# Fitting a minibinder to a Nocardioides Hpt domain

How can a small protein cover a helical surface that mixes oily side chains with charges of both signs? This site, on an Hpt domain-containing protein from Nocardioides, poses that problem. Leucine, isoleucine and methionine offer hydrophobic packing, but the polar groups beside them must either find partners or stay in water.

Target sequence: MEAVDRAVLERLADELGDHEAVVEIVRGYLDLLPSRLDELDIDPATETGDEATRPRRLAAHTLKSGAMLLGASALAGAAEQVEHGGGSVEAVRVEARSAARDWRRWLANALARNPRHQ

Starting minibinder, 76 residues: NRRAIRIARRFLRDVLPNNPDLSPKVRSLIRAALVMLDRFADPPDVVSSAIAFLRSMGENDPALERIVRRLEERLA

The two are predicted to dock like this:
Amino acid sequence: MEAVDRAVLERLADELGDHEAVVEIVRGYLDLLPSRLDELDIDPATETGDEATRPRRLAAHTLKSGAMLLGASALAGAAEQVEHGGGSVEAVRVEARSAARDWRRWLANALARNPRHQ
Amino acid sequence: NRRAIRIARRFLRDVLPNNPDLSPKVRSLIRAALVMLDRFADPPDVVSSAIAFLRSMGENDPALERIVRRLEERLA
Repeated sequence: MEAVDRAVLERLADELGDHEAVVEIVRGYLDLLPSRLDELDIDPATETGDEATRPRRLAAHTLKSGAMLLGASALAGAAEQVEHGGGSVEAVRVEARSAARDWRRWLANALARNPRHQ
Repeated sequence: NRRAIRIARRFLRDVLPNNPDLSPKVRSLIRAALVMLDRFADPPDVVSSAIAFLRSMGENDPALERIVRRLEERLA
């Protein structure tokens, strides 16, 4: 079972008319992923109220939005639960690792399938 | 909100030809946000998702940050 639906990525490339644009978007999302995951773990014990959870909620919303676009529905679902005060950060990490593996595999195949013959 | 989607889509579509000096990265991000608005138009929060995507992926890019701010003003 794949964490990333490659058909979603290929459809995005078709819609943009630019496969390299999708490669760059996926690479950029992967580059940001460690920081967004770290933001989910910020738990300042001395802060209270909405300020204490705002970074976590924002990071989760951001993860969800990109995951939906890039075909990672399980990651998007896990992030959505954290965004709404449920779920678990560990579940997001598990899905993020699986999606990252599949995105990296897709990137490797995309480079092999990008013929500059013409 | 269909009205918000229409405003966001039109705004972002107009940005591309009106700002030819945008980097290839920024142009690609705007085009991807347009795909989000078309593909996921059923959820009530698709505009918020597109904005979050642009903010995150365009972090520290002053041109994209200004574009997002103008979009938010248009939607207010």

The structures and binding effects described here, however reasonable they look, are computed and not measured. Each mutant changes one binder residue in the parent, the best design so far.

## V35->S

How does V35->S, in helix 2, affect the design? The mutant ranks about level with the parent. Valine packs against target L12 and E15, whereas serine hydrogen-bonds to E15, and the backbone of binder S49 gains a hydrogen bond to target S65. The polar gains may offset the lost packing. V35 stays.

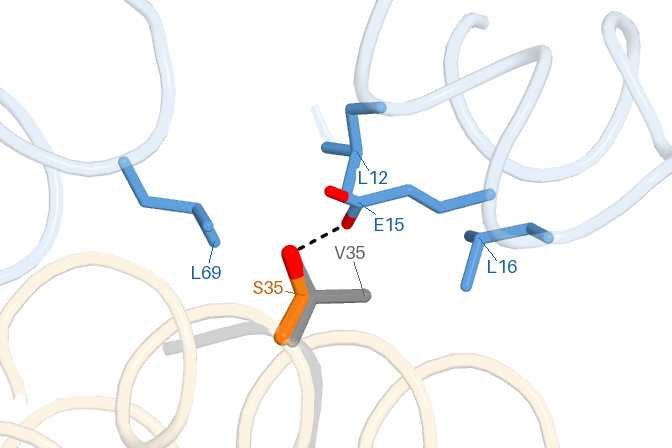
V35->S is shown with the old side chain in gray, the new one in orange, and target L12, E15, L16 and L69 in blue. Only one of the repeated predictions is pictured each time, with dashes for its possible hydrogen bonds; only those that persist from model to model count as bonds in the text.

## R70->D

What comes of reversing a charge in helix 4 with R70->D? Computed binding holds steady. Neither side chain makes lasting contact with the target, which probably explains the indifference. The parent keeps R70.

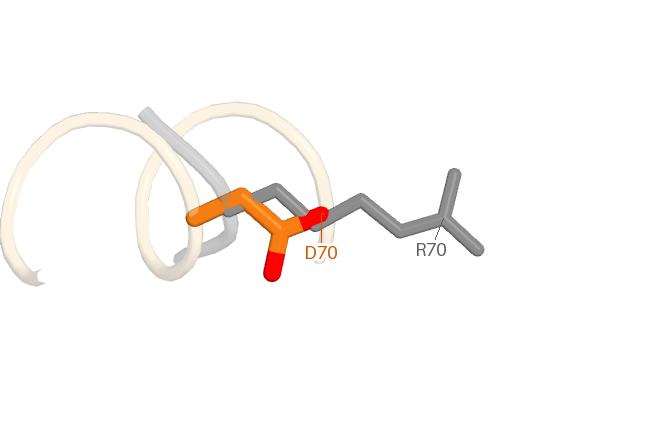
R70->D is shown, with no target residue near enough to draw.

## R39->Q

What does R39->Q do in helix 2? It leaves the ranking essentially unchanged, and R39 remains. Arginine forms a salt bridge with target E15 but sits near the positive target R11, while glutamine only grazes both. Attraction and repulsion may roughly cancel. Elsewhere, binder V35 loses its packing on E15, and the backbone of binder S48 gains a hydrogen bond to target H61.

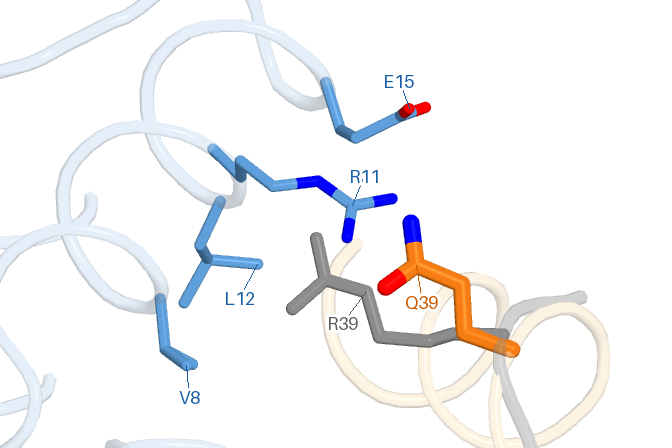
R39->Q is shown with target V8, R11, L12 and E15.

## R31->N

How does R31->N, also in helix 2, compare? The mutant ranks much like the parent, so R31 stays. Arginine lies against target L16 and hydrogen-bonds to its backbone, while the shorter asparagine hardly reaches it. These contacts seem to contribute little.

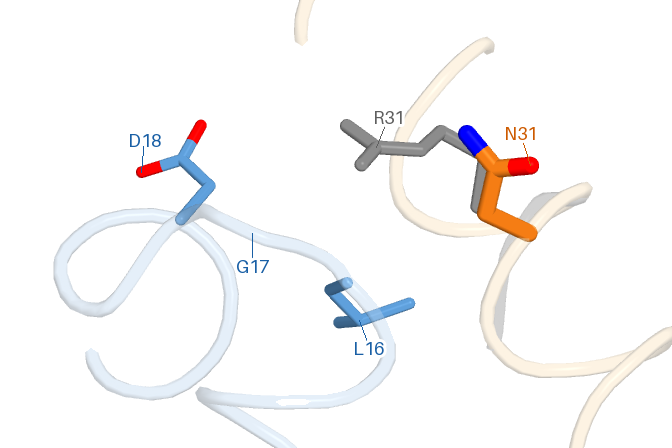
R31->N is shown with target L16, G17 and D18.

## S49->A

What happens with S49->A in helix 3? Computed binding goes down, and the mutation is dropped. Serine only brushes target H61 and S65. Alanine packs against S65, and the binder S48 backbone gains a hydrogen bond to H61, so the contacts do not explain the decline.

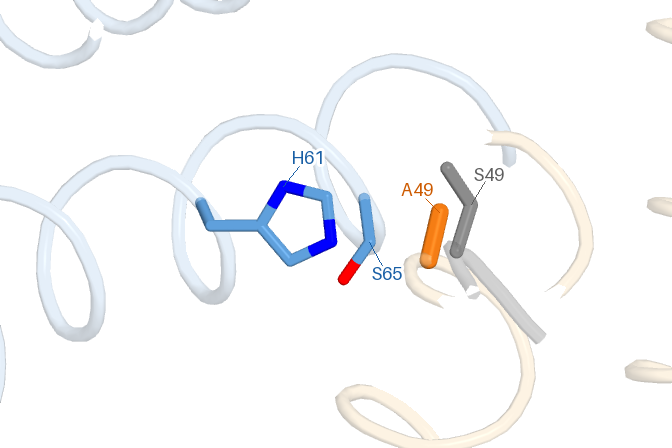
S49->A is shown with target H61 and S65.

## S49->L

What happens with S49->L at the same position? This mutant ranks better and becomes the parent. Where serine makes only glancing contact, leucine packs against target H61, K64, S65 and M68. Since alanine ranks worse, removing the hydroxyl is not enough. The likely benefit is a nonpolar side chain long enough to reach the methionine and the hydrocarbon stem of the lysine.

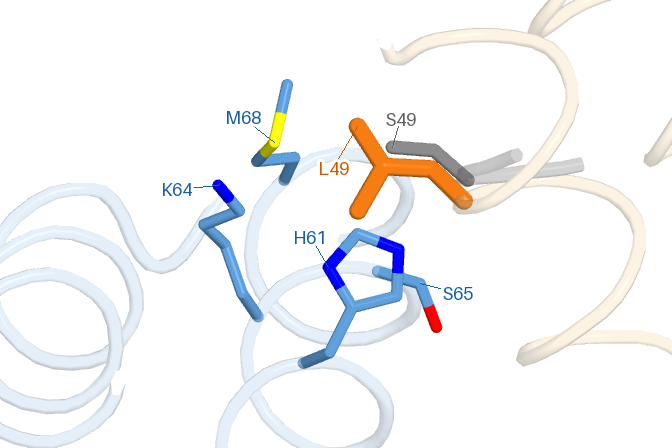
S49->L is shown with target H61, K64, S65 and M68.

## E59->Q

Does neutralizing a loop charge with E59->Q matter? The ranking hardly moves, and E59 is retained. Glutamate forms a salt bridge with target R36, whereas glutamine just skims R36 and L32. The bridge may be worth little because water competes for both charges.

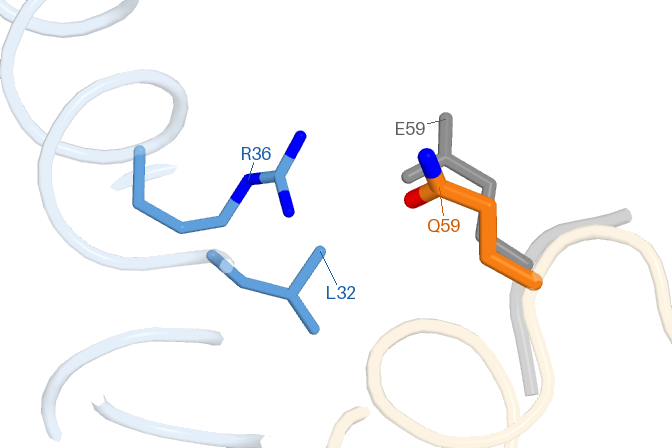
E59->Q is shown with target L32 and R36.

## P24->R

What follows from P24->R in helix 2? Computed binding stays about where it was. Neither proline nor arginine engages the target consistently, so the added charge has no evident partner. P24 stays.

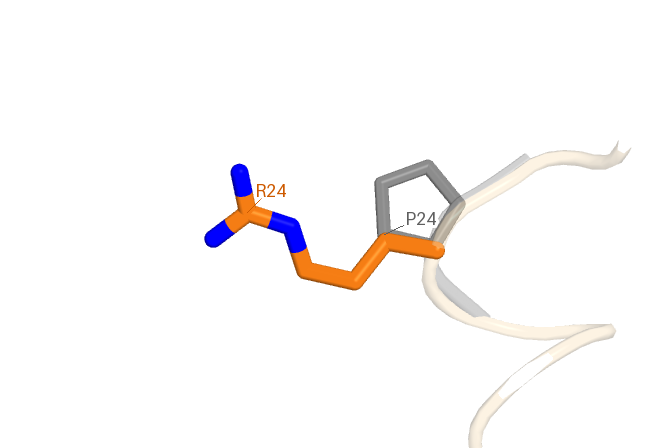
P24->R is shown, with no target residue in drawing range.

## P43->R

What follows from P43->R, in the loop after helix 2? Computed binding goes up, and the new parent carries both L49 and R43. Proline has no stable target contact, but arginine packs against target M68 and forms a salt bridge with target E80. Its long stem and charged tip plausibly suit this mixed patch. The gain comes despite like charges lying close together: R43 is near target K64, and binder D45 is now near E80.

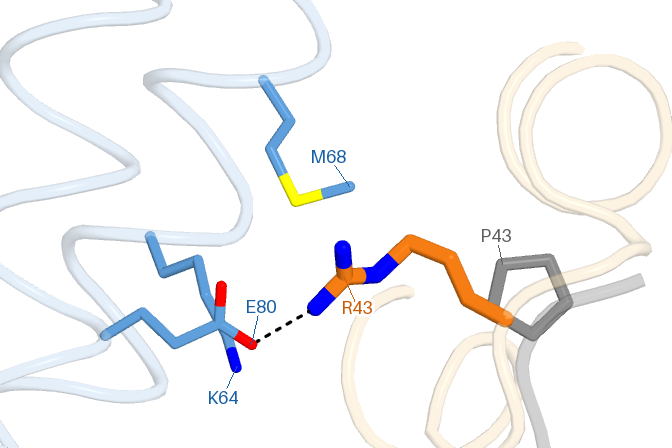
P43->R is shown with target K64, M68 and E80.

## M36->R

How does M36->R fare in helix 2? It ranks far worse and is discarded. Methionine packs against target S65 and L69. The binder's new arginine still touches S65 and hydrogen-bonds to its side chain and backbone, but loses L69. The binder L49 backbone also gains a hydrogen bond to S65, and binder D45 is no longer near target E80. The likely cost is lost hydrophobic packing and a partly buried charge, which hydrogen bonds do not repay.

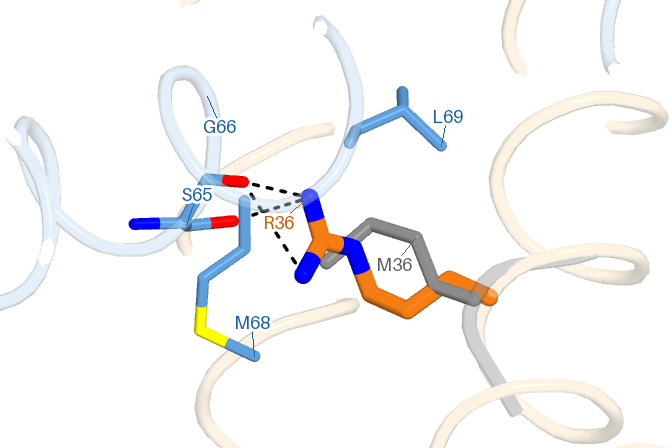
M36->R is shown with target S65, G66, M68 and L69.

## N60->D

What is the effect of N60->D, in the loop after helix 3? The mutant and parent rank about equally. Neither the amide nor the acid maintains a target contact, so the charge probably goes unfelt across the interface. N60 remains.

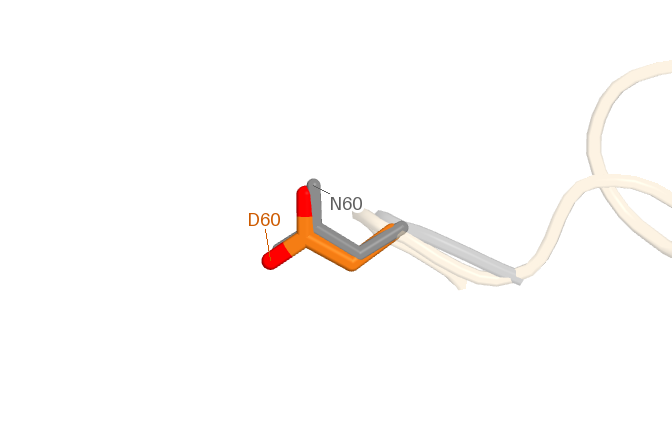
N60->D is shown, with no target residue close enough to include.

## F40->Y

How does the design respond to F40->Y in helix 2? Computed binding shows no real change, and F40 stays. Both rings pack against target M68, and tyrosine adds a hydrogen bond to its backbone. That bond may merely replace one that water would supply.

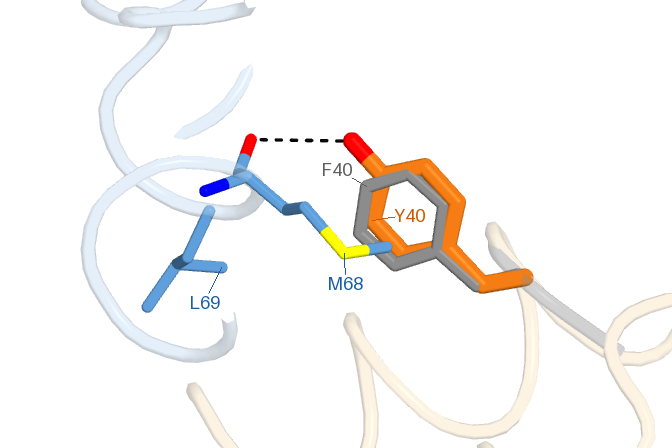
F40->Y is shown with target M68 and L69.

## F40->W

And how does it respond to F40->W? This mutant also ranks alongside the parent, which keeps its phenylalanine. Tryptophan preserves the packing on target M68 and extends it to L69. The position appears to accept any of these aromatic rings without rewarding extra size.

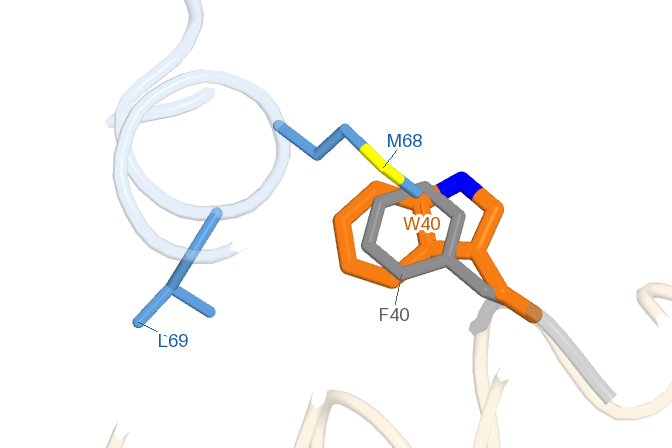
F40->W is shown with target M68 and L69.

## A52->L

Where does A52->L, in helix 3, leave the design? Computed binding goes down sharply, so A52 is kept. Alanine lightly touches target H61, T62 and S65. Leucine packs against target L58 and H61, while the binder S48 backbone loses its hydrogen bond to H61. The larger side chain probably crowds a close approach between the helices and disturbs neighboring contacts.

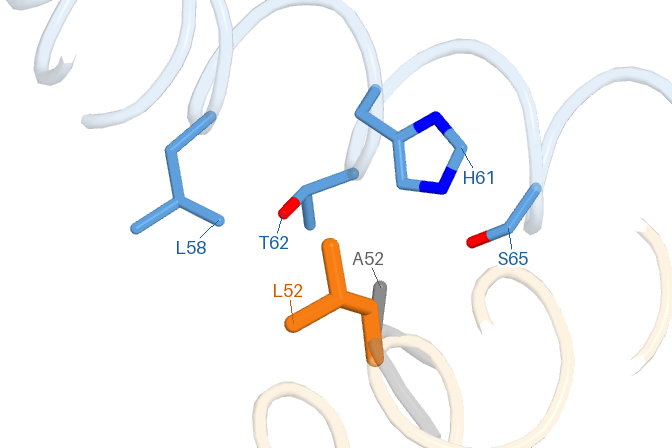
A52->L is shown with target L58, H61, T62 and S65.

## L64->M

What does L64->M change in the binder's helix 4? Next to nothing changes in the ranking, and L64 stays. Neither side chain has a persistent target contact, and the two are similar in size and hydrophobicity.

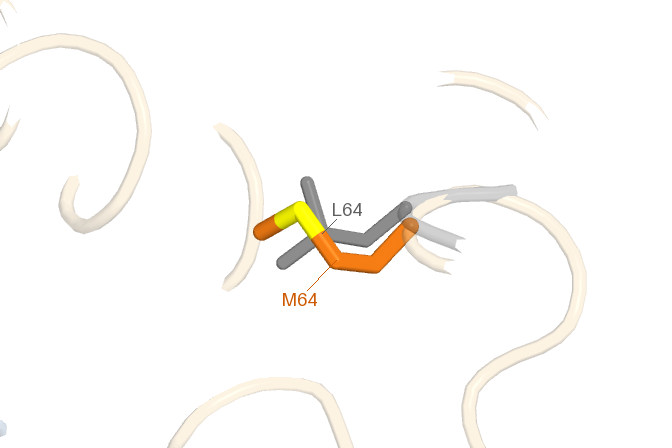
L64->M is shown, with no target residue nearby to draw.

## R43->K

How does the loop mutation R43->K compare? It ranks about the same, so R43 remains. Lysine keeps the packing on target M68 but loses the salt bridge to target E80. It also avoids the like charge of target K64, and binder D45 is no longer near E80. Either these electrostatic changes balance, or the shared M68 packing supplies most of the advantage over proline.

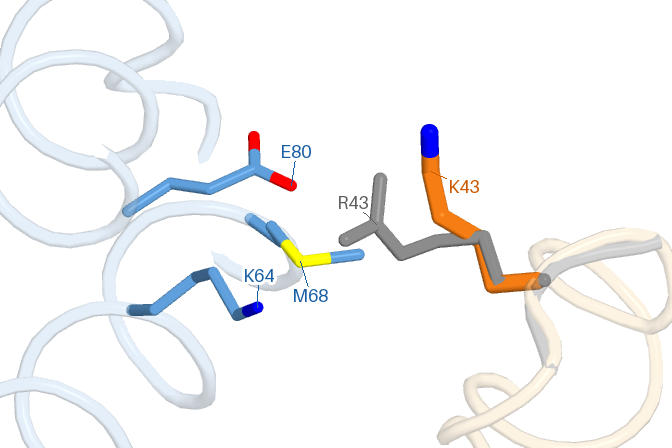
R43->K is shown with target K64, M68 and E80.

## R39->K

What results from R39->K in helix 2? Computed binding is much as before, and R39 is retained. In this parent, arginine packs against target R11 and forms a salt bridge with target E15. Lysine loses both contacts yet remains near the positive charge of R11. Together with the glutamine result, this suggests that the bridge is dispensable.

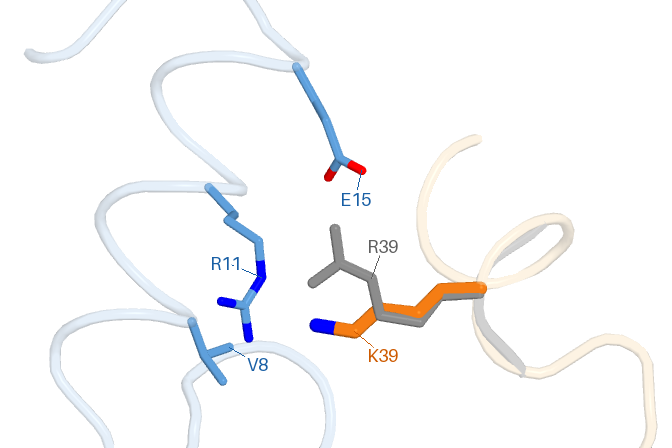
R39->K is shown with target V8, R11 and E15.

## D45->L

What results from D45->L, in the loop before helix 3? The mutant ranks worse and is set aside. Aspartate packs against target H61 and forms a salt bridge with target K64, although it lies near the acidic target E80 and E83. Leucine merely brushes H61, and binder R31 also loses its packing and hydrogen bond with target L16. Because R31->N is tolerated in an earlier parent, the loss around K64 and H61 is the likelier cause.

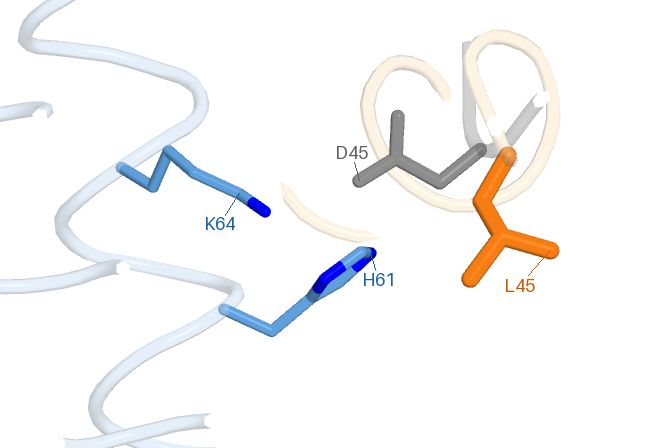
D45->L is shown with target H61 and K64.

## What this target wants from a binder

The best design overall combines S49->L and P43->R. It ranks far better than the start, and its interface is predicted with confidence.

Final sequence: NRRAIRIARRFLRDVLPNNPDLSPKVRSLIRAALVMLDRFADRPDVVSLAIAFLRSMGENDPALERIVRRLEERLA

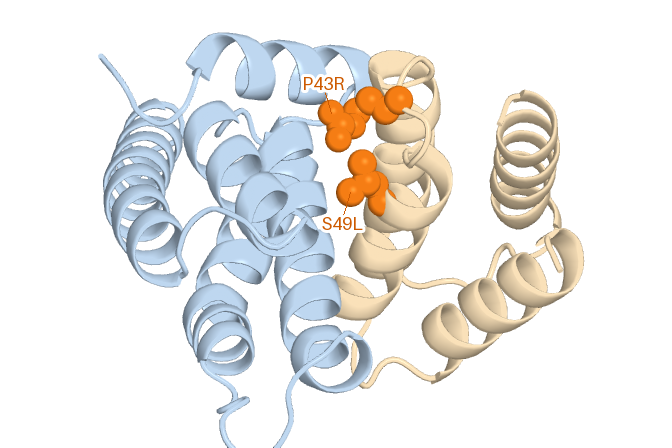
The whole final complex is shown with the target in pale blue, the binder in pale orange, and the side chains that differ from the start as orange spheres.

The predictions favor close, well-fitted packing along the target stretch from H61 to L69. Binder position 49 benefits from leucine, which reaches across H61, K64, S65 and M68. Position 36 favors methionine over arginine against S65 and L69, and position 52 appears to need a small side chain such as alanine. At position 40, phenylalanine, tyrosine and tryptophan serve about equally against M68.

In the adjoining binder loop, the predictions favor a long arginine or lysine at position 43, lying against target M68, and aspartate over leucine at position 45, paired with target K64.

Binder F53 and M57 cover a further hydrophobic patch involving target I25, Y29 and L69, while binder S48 and S56 hydrogen-bond to target H61 and R36, respectively. These binder positions are never mutated, so their importance is untested. Positions 31, 35, 39 and 59 tolerate the substitutions tried, as do 24, 60, 64 and 70, which lack stable target contacts.

The changes to avoid, on these predictions, are a positive charge at binder position 36, bulk at 52, alanine at 49 and a hydrophobic replacement for D45. An extra hydrogen bond or packing contact is no guarantee of better computed binding, which seems to depend on how well a side chain's size and polarity fit its surroundings.